# A helical minibinder with a proline-rich tail against an ASCH domain

The starting design is a 70-residue minibinder that lays two helices and a proline-rich tail against an ASCH domain-containing protein. The structures and outcomes described here all come from computation, not from an assay.

Target: MKSIKFRENLSKLILQGEKDTTWRLFDDKDLTEGDVLNFLVWETGEEFATAKIIDVKETTFQNLTEEDWAGHEKFVSDEEMYKRYTEYYKREVTPDTKVKIIKFELV

Starting binder: SIEAEKAIYRRRMKAVQREIDYVQARLDAMAETQGGSPAYKALERRLAVLDRRQFAIHNVLDSFNPYPPP

A model of the two together, with the target as the first chain:
Amino acid sequence: MKSIKFRENLSKLILQGEKDTTWRLFDDKDLTEGDVLNFLVWETGEEFATAKIIDVKETTFQNLTEEDWAGHEKFVSDEEMYKRYTEYYKREVTPDTKVKIIKFELV
Amino acid sequence: SIEAEKAIYRRRMKAVQREIDYVQARLDAMAETQGGSPAYKALERRLAVLDRRQFAIHNVLDSFNPYPPP
Repeated sequence: MKSIKFRENLSKLILQGEKDTTWRLFDDKDLTEGDVLNFLVWETGEEFATAKIIDVKETTFQNLTEEDWAGHEKFVSDEEMYKRYTEYYKREVTPDTKVKIIKFELV
Repeated sequence: SIEAEKAIYRRRMKAVQREIDYVQARLDAMAETQGGSPAYKALERRLAVLDRRQFAIHNVLDSFNPYPPP
């Protein structure tokens, strides 16, 4: 079973039904529609949910739609968003960078 | 380099996924007529080993990032 990690505050949003989307830029795990995932708390390593990927779409930051944002946290600005994703991946992130939009449902 | 190491673990991730898919397909084909047989149970044990290996590879891939993306 493939696994992905979330910060503890996001794990709470997922369990509350507030977050049902995650974005991945350089998907080393090949997350695919139909995959069943273990969700882990990054800070503790604790399993907190099992989820099924119900949709996968690839786009770019500049082409994100309202549907792509639905169920995902917003950033205070695009500049802050690019900075945060640069920090997450230690690679340059620009409006042209590809984004895999992953929608999931808890099982 | 970090990128060369990532490429090694990406290849390992793909290899373990192919093996998991193969073992799972065999289990699915055997389930109705050979469920619970010694051969079926041996494949179930193999799948458990592969799952642990996949989990370890995922942890290495995660370690290349300072924290998880949202």

The binder's second helix runs along the target's N terminus, from Met1 to Lys5. Binder Asp62 forms salt bridges with target Lys5 and Lys29, and binder Arg10, on the first helix, pairs with target Asp28. The tail ends in Pro68, Pro69 and Pro70, which lie among the target's aromatic residues, including Trp42, Tyr85, Tyr88 and Tyr89.

Replacements always refer to the binder, and each mutant is compared with the parent sequence, the best design up to that point.

## Across the helices and tail

The first mutant is Q17W+H58D+P66I. In the binder, Gln17 grazes target Lys2, His58 packs against target Lys2 and Lys29 and hydrogen-bonds to the Ser3 backbone, and Pro66 rests on target Lys90. Predicted binding is sharply reduced. No reliable pose emerges, so the loss cannot be traced to a particular contact or replacement.

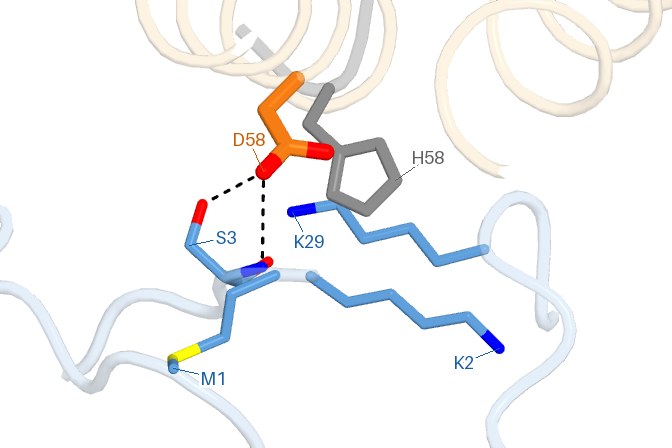
H58D beside target Met1, Lys2, Ser3 and Lys29, with the old side chain in gray, the new one in orange and target residues in blue. The close-ups each come from a single predicted structure, whose polar contacts are dashed; the text counts only contacts that most of the models share.

N59H+P68A+P70R changes Asn59, which hydrogen-bonds to target Lys5, and two prolines. Pro68 sits against target Lys5, Phe6, Arg7 and Trp42, while Pro70 meets His72, Tyr85 and Tyr88 and makes backbone hydrogen bonds to Lys19 and Thr22. The combination is computed to be strongly unfavorable, and the binder cannot be placed with confidence. Removing the proline rings may cost both packing and rigidity, though the Asn59 replacement could also be responsible.

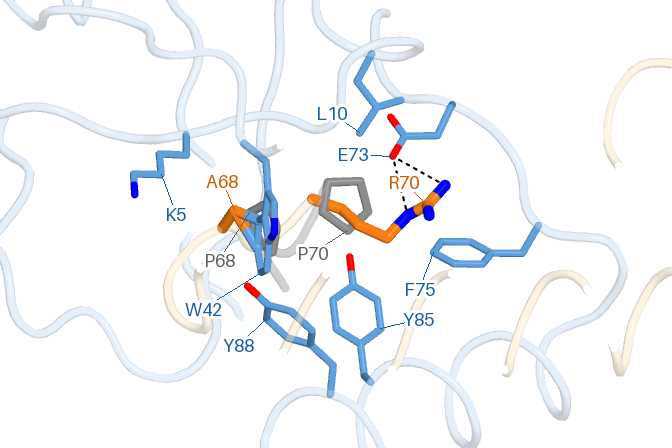
P70R and P68A with target Lys5, Leu10, Trp42, Glu73, Phe75, Tyr85 and Tyr88.

## The helices and the target's N terminus

M13H replaces a first-helix methionine that leans on target Lys29. It is predicted to be helpful and enters the parent sequence. The histidine packs on the same lysine, so the contacts do not explain the gain, although a more polar side chain may suit this charged surface.

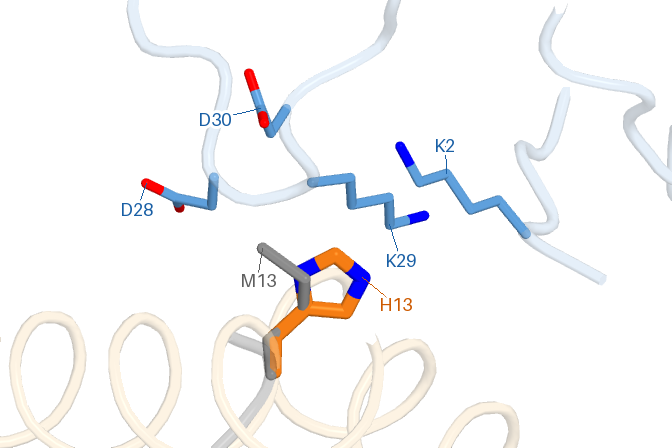
M13H near target Lys2, Asp28, Lys29 and Asp30.

Next comes Q54W, in the second helix, where Gln54 hydrogen-bonds to the backbone of target Met1 and Lys2 and packs on Lys2. This replacement is predicted to be very harmful, leaving no dependable pose. A glutamine amide can both donate and accept hydrogen bonds along an exposed backbone, whereas an indole can only donate and is probably too bulky here.

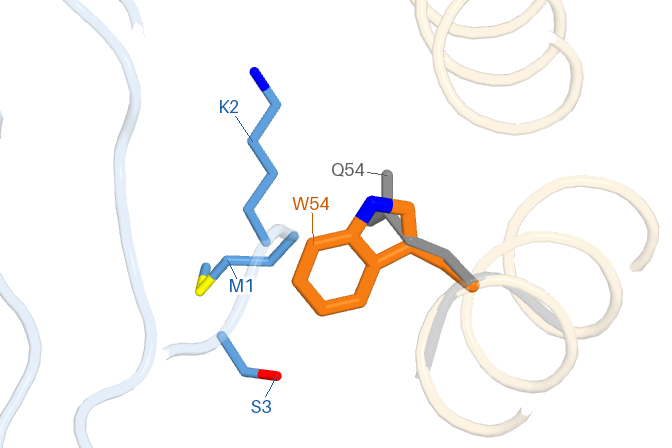
Q54W, laid onto the earlier design's pose, with target Met1, Lys2 and Ser3.

Q17D puts an acid where Gln17 brushes target Lys2. Predicted binding is essentially unchanged, and the parent sequence stays. Asp17 forms a salt bridge with Lys2, while one between binder Glu3 and target Arg91 disappears. An exposed ion pair may gain little over the same charges solvated by water.

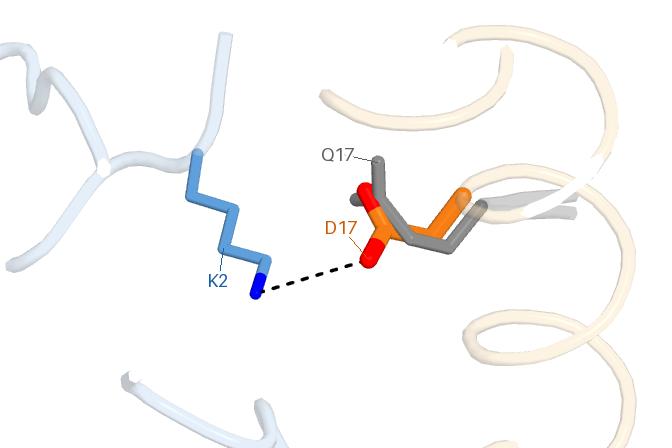
Q17D and target Lys2.

H58E changes the histidine that lies against target Lys2 and Lys29 and, in the current parent sequence, hydrogen-bonds to both the backbone and side chain of Ser3. Predicted binding is improved, and Glu58 is carried forward. It preserves these contacts, and binder His13 and Gln17 now pack on Lys2 too. A negative charge plausibly suits the flanking lysines, even without a modelled salt bridge. The earlier aspartate here is shorter and came with other replacements, so it says little about charge alone.

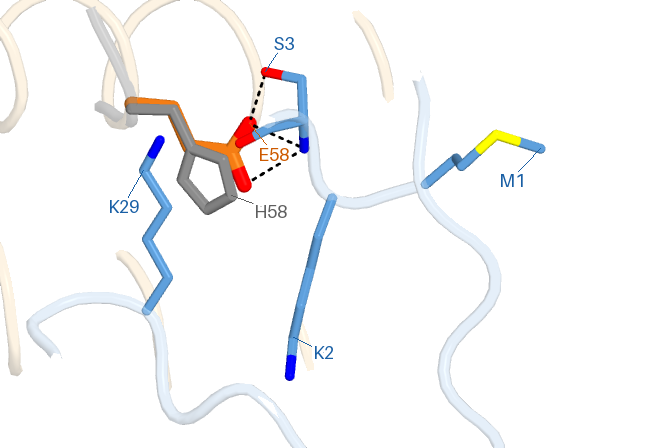
H58E among target Met1, Lys2, Ser3 and Lys29.

I20V trims an isoleucine that only just reaches target Met1. It is predicted to be harmless but brings no gain, and is not kept. The valine has no lasting target contact, and binder Gln54 loses its hydrogen bond to the Lys2 backbone. Position 20 appears to be peripheral.

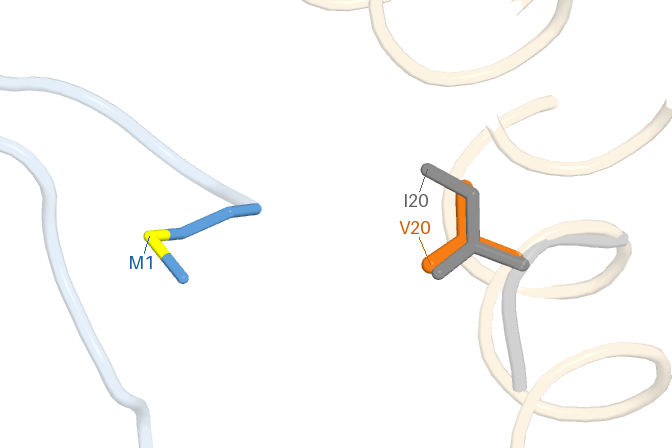
I20V and target Met1.

## The margins and the start of the tail

In E3Q+D51E+F64H, the outgoing Glu3 and Phe64 skim target Arg91 and Lys90, respectively, and Asp51 hydrogen-bonds to the target's Met1 backbone. The mutant is computed to be unfavorable. Glu51 keeps that bond and adds packing on Met1, Gln3 still skims Arg91, and His64 has no stable contact. Binder Lys6 gains a salt bridge with target Asp28, but Pro69 slips off target Tyr88. That loss in the tail may outweigh the gains, though no single replacement can be blamed.

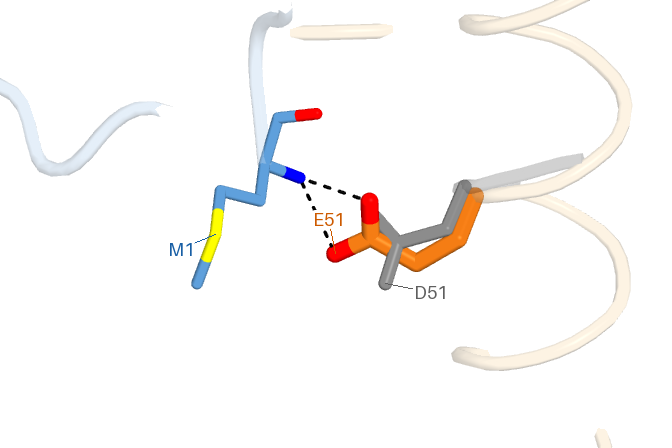
D51E and target Met1.

I20V+Y22R+S37T revisits Ile20, at the edge of target Met1, together with binder Tyr22 and Ser37, neither of which consistently touches the target. Predicted binding is about the same, so the parent sequence stands. Val20 grazes Met1, Arg22 and Thr37 stay clear, and Gln54 again loses its bond to the target's Lys2 backbone. These positions probably contribute little to the interface.

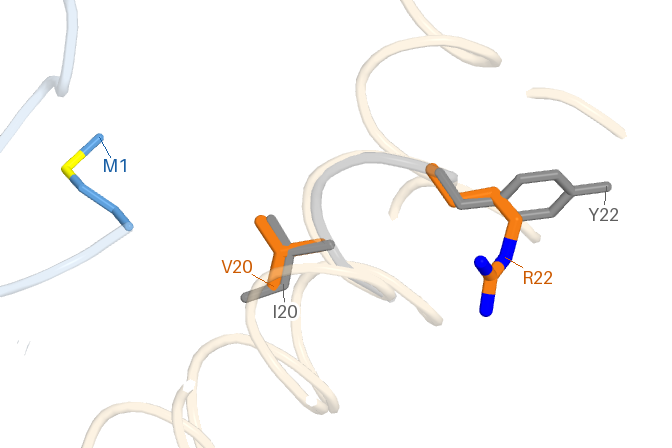
I20V and Y22R with target Met1.

P66G removes the ring that rests on target Lys90 near the start of the tail. It is predicted to be harmful. Gly66 makes a backbone-to-backbone hydrogen bond with target Tyr88, and binder Pro69 adds packing on Tyr85. In this sequence, the new contacts may not repay the lost Lys90 packing and the extra flexibility of glycine.

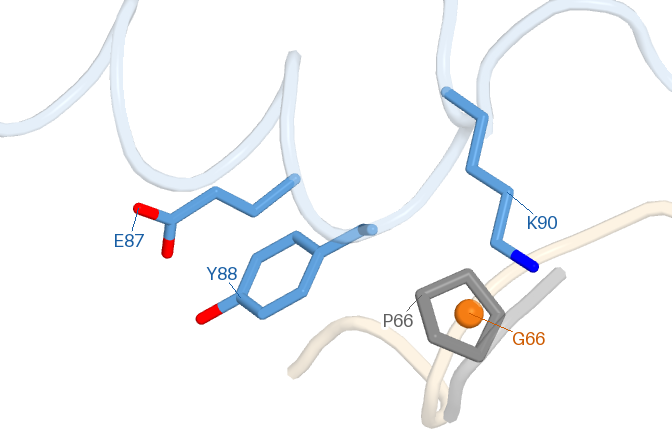
P66G beside target Glu87, Tyr88 and Lys90.

Y9W+Q17D+K41R alters Gln17, now packed on target Lys2, along with binder Tyr9 and Lys41, which lack persistent target contacts. The effect is computed to be neutral, and nothing is carried forward. Trp9 and Arg41 remain off the interface, while Asp17 again pairs with Lys2 to no evident advantage.

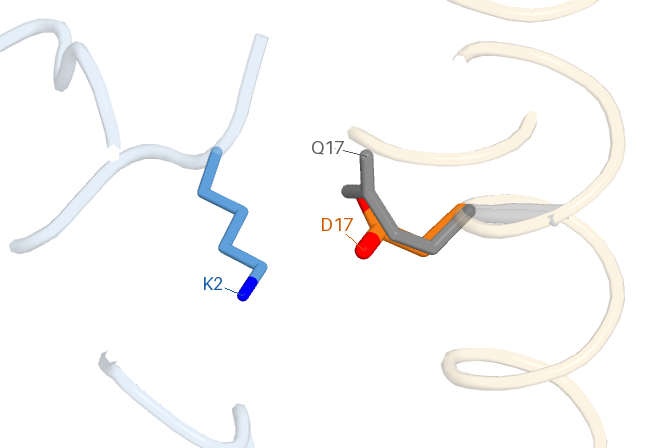
Q17D, from the combined mutant, with target Lys2.

## The tail and the aromatic surface

Y67I replaces the tail tyrosine that packs on target Trp42 and Tyr88. Predicted binding is practically unchanged, and the tyrosine stays. Isoleucine reaches both partners, which suggests that nonpolar contact here requires neither an aromatic ring nor a hydroxyl.

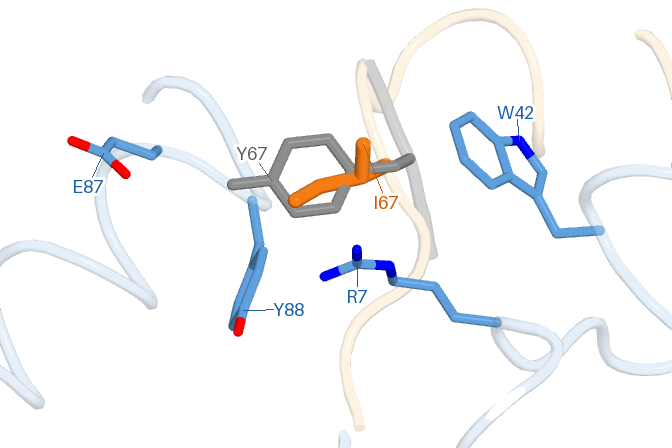
Y67I near target Arg7, Trp42, Glu87 and Tyr88.

Y67P puts proline in place of the same tyrosine, between target Trp42 and Tyr88. This time predicted binding is reduced. Pro67 touches Trp42 and Arg7 but misses Tyr88. With Pro66 before it, the tail becomes an unbroken run of prolines, perhaps too stiff to settle against the target.

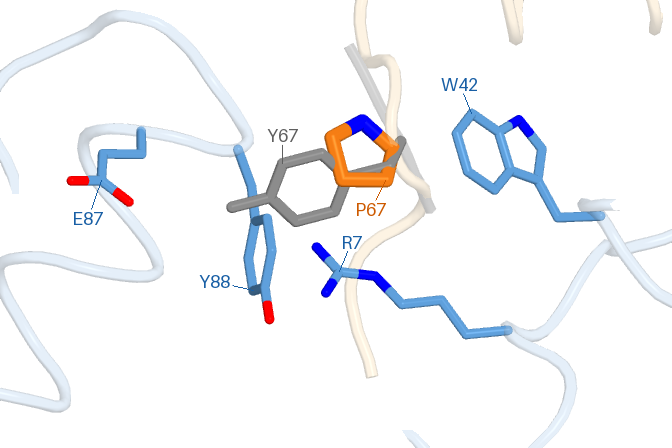
Y67P near target Arg7, Trp42, Glu87 and Tyr88.

F55L+P66G+Y67P combines those glycine and proline replacements with one at Phe55, which packs on target Leu40. Pro66 and Tyr67 again give up their places against target Lys90, Trp42 and Tyr88. The mutant is computed to be favorable and becomes the parent sequence.

Leu55 only brushes target Ser3 and Leu40, Gly66 bonds backbone to backbone with Tyr88, and Pro67 packs on Trp42. Binder Asn65 now reaches target Tyr89, Pro68 gains a backbone hydrogen bond to Arg7, and Tyr85 is contacted by Pro69 instead of Pro70. Since P66G and Y67P are each unfavorable alone, the result depends on context. Glycine may supply a hinge that lets the rigid prolines seat themselves, but F55L is never tested separately and could also account for the gain.

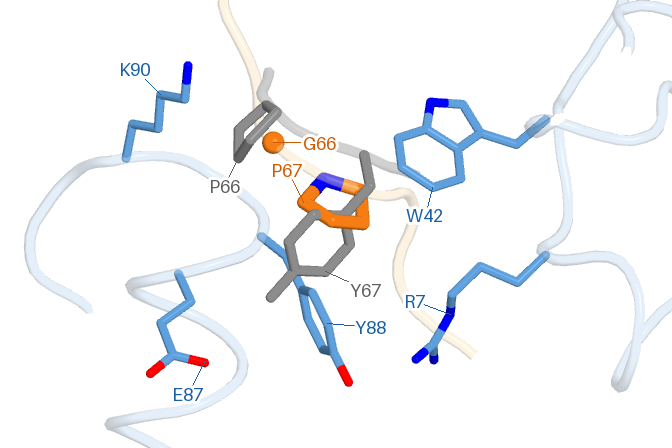
Y67P and P66G with target Arg7, Trp42, Glu87, Tyr88 and Lys90.

E3D+F64M+P70W changes two marginal residues, Glu3 near target Arg91 and Phe64 near Tyr89 and Lys90, plus the terminal proline. Pro70 now packs on target His72, Glu73 and Tyr88, and its backbone hydrogen-bonds to Thr22 and Trp23. The set is predicted to be harmful. Asp3 and Met64 make no regular contact, and Trp70 lies against target Phe75, Arg84, Tyr85 and Tyr88 without the backbone bonds. Binder Pro68 trades target Lys5 for Tyr88, and Asn65 leaves Tyr89. The large ring may displace the tail, although its effect is not isolated.

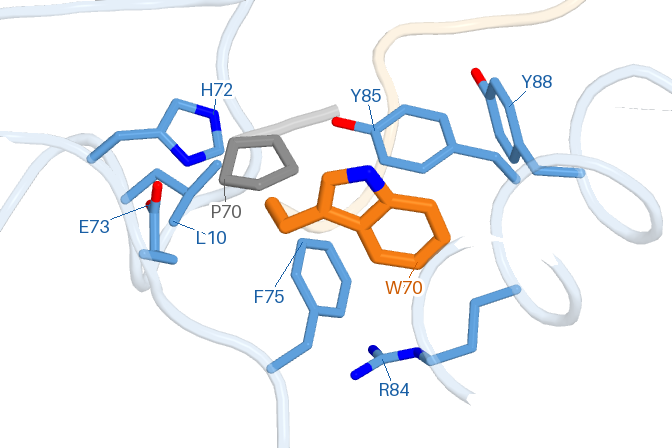
P70W with target Leu10, His72, Glu73, Phe75, Arg84, Tyr85 and Tyr88.

D51E+E58Q+P68T spans both parts of the interface. Asp51 bonds to the target's Met1 backbone, Glu58 contacts target Lys2, Ser3 and Lys29, and Pro68 nestles against target Lys5, Phe6, Arg7 and Trp42. Predicted binding is greatly reduced. Glu51 and Gln58 retain the old contacts, with Gln58 adding a bond to the Met1 backbone, but Thr68 packs only on Arg7, and binder Gln54 lets go of Lys2. Lost packing at position 68 and lost charge at 58 are both plausible causes.

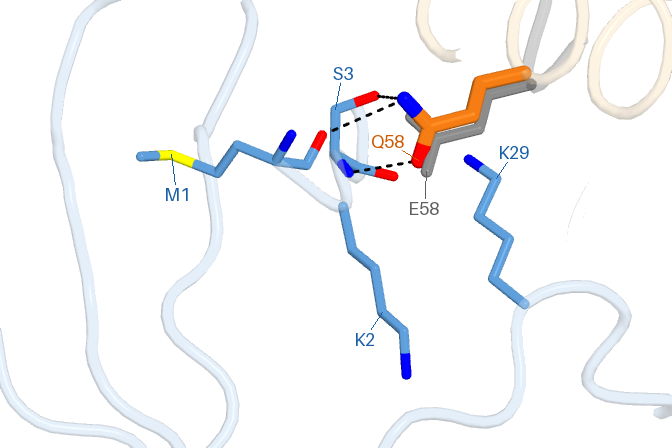
E58Q among target Met1, Lys2, Ser3 and Lys29.

P69H replaces the proline that lies against target Arg24, Tyr85, Tyr88 and Tyr89. It is computed to be unfavorable. His69 packs only on Arg84 and Tyr85, while binder Pro68 leaves target Lys5 and Phe6 for Tyr88, and Asn65 shifts from Tyr89 to Tyr88. Proline rings stack well on aromatic faces, and this one probably also keeps its neighbors in position.

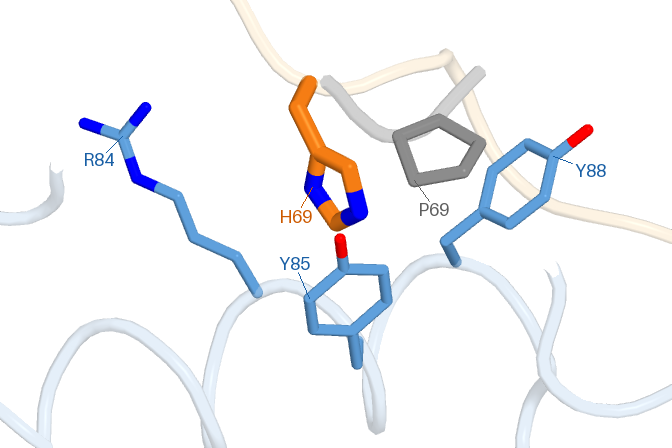
P69H, with the old binder laid onto the new pose, beside target Arg84, Tyr85 and Tyr88.

## The whole interface

The best design carries M13H+F55L+H58E+P66G+Y67P. Its predicted binding is much improved over the start, and its interface is modelled with confidence.

Final binder: SIEAEKAIYRRRHKAVQREIDYVQARLDAMAETQGGSPAYKALERRLAVLDRRQLAIENVLDSFNGPPPP

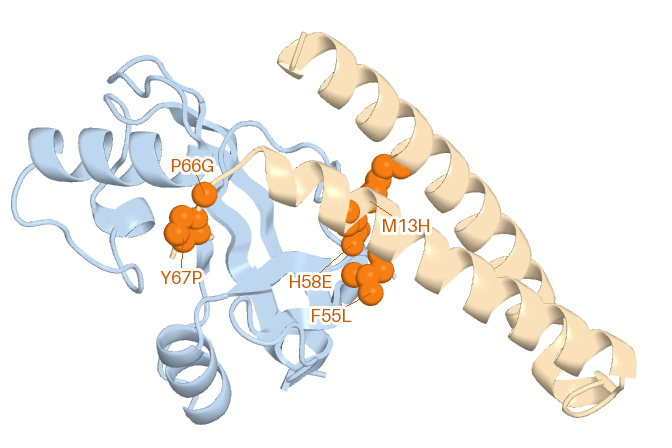
The final complex, with the target in pale blue, the binder in pale orange and side chains that differ from the start as orange spheres.

Along the target's lysine-rich N-terminal surface, the predictions favor polar and acidic binder residues: glutamine at 54 for the exposed backbone, glutamate at 58 between Lys2 and Lys29, and histidine over methionine at 13. Binder Arg10, Asp51, Asn59 and Asp62 supply further salt bridges and hydrogen bonds, though none is tested alone. An extra ion pair at position 17 brings no predicted gain, nor do the peripheral replacements tried.

On the target's aromatic surface, the predictions favor compact, rigid prolines at binder positions 68 to 70, with the clearest evidence at 69. Gly66 and Pro67 are favored as a set with Leu55. They argue against introducing that glycine or proline singly, placing tryptophan at 54, or exchanging the terminal prolines for side chains that give up their packing and backbone contacts.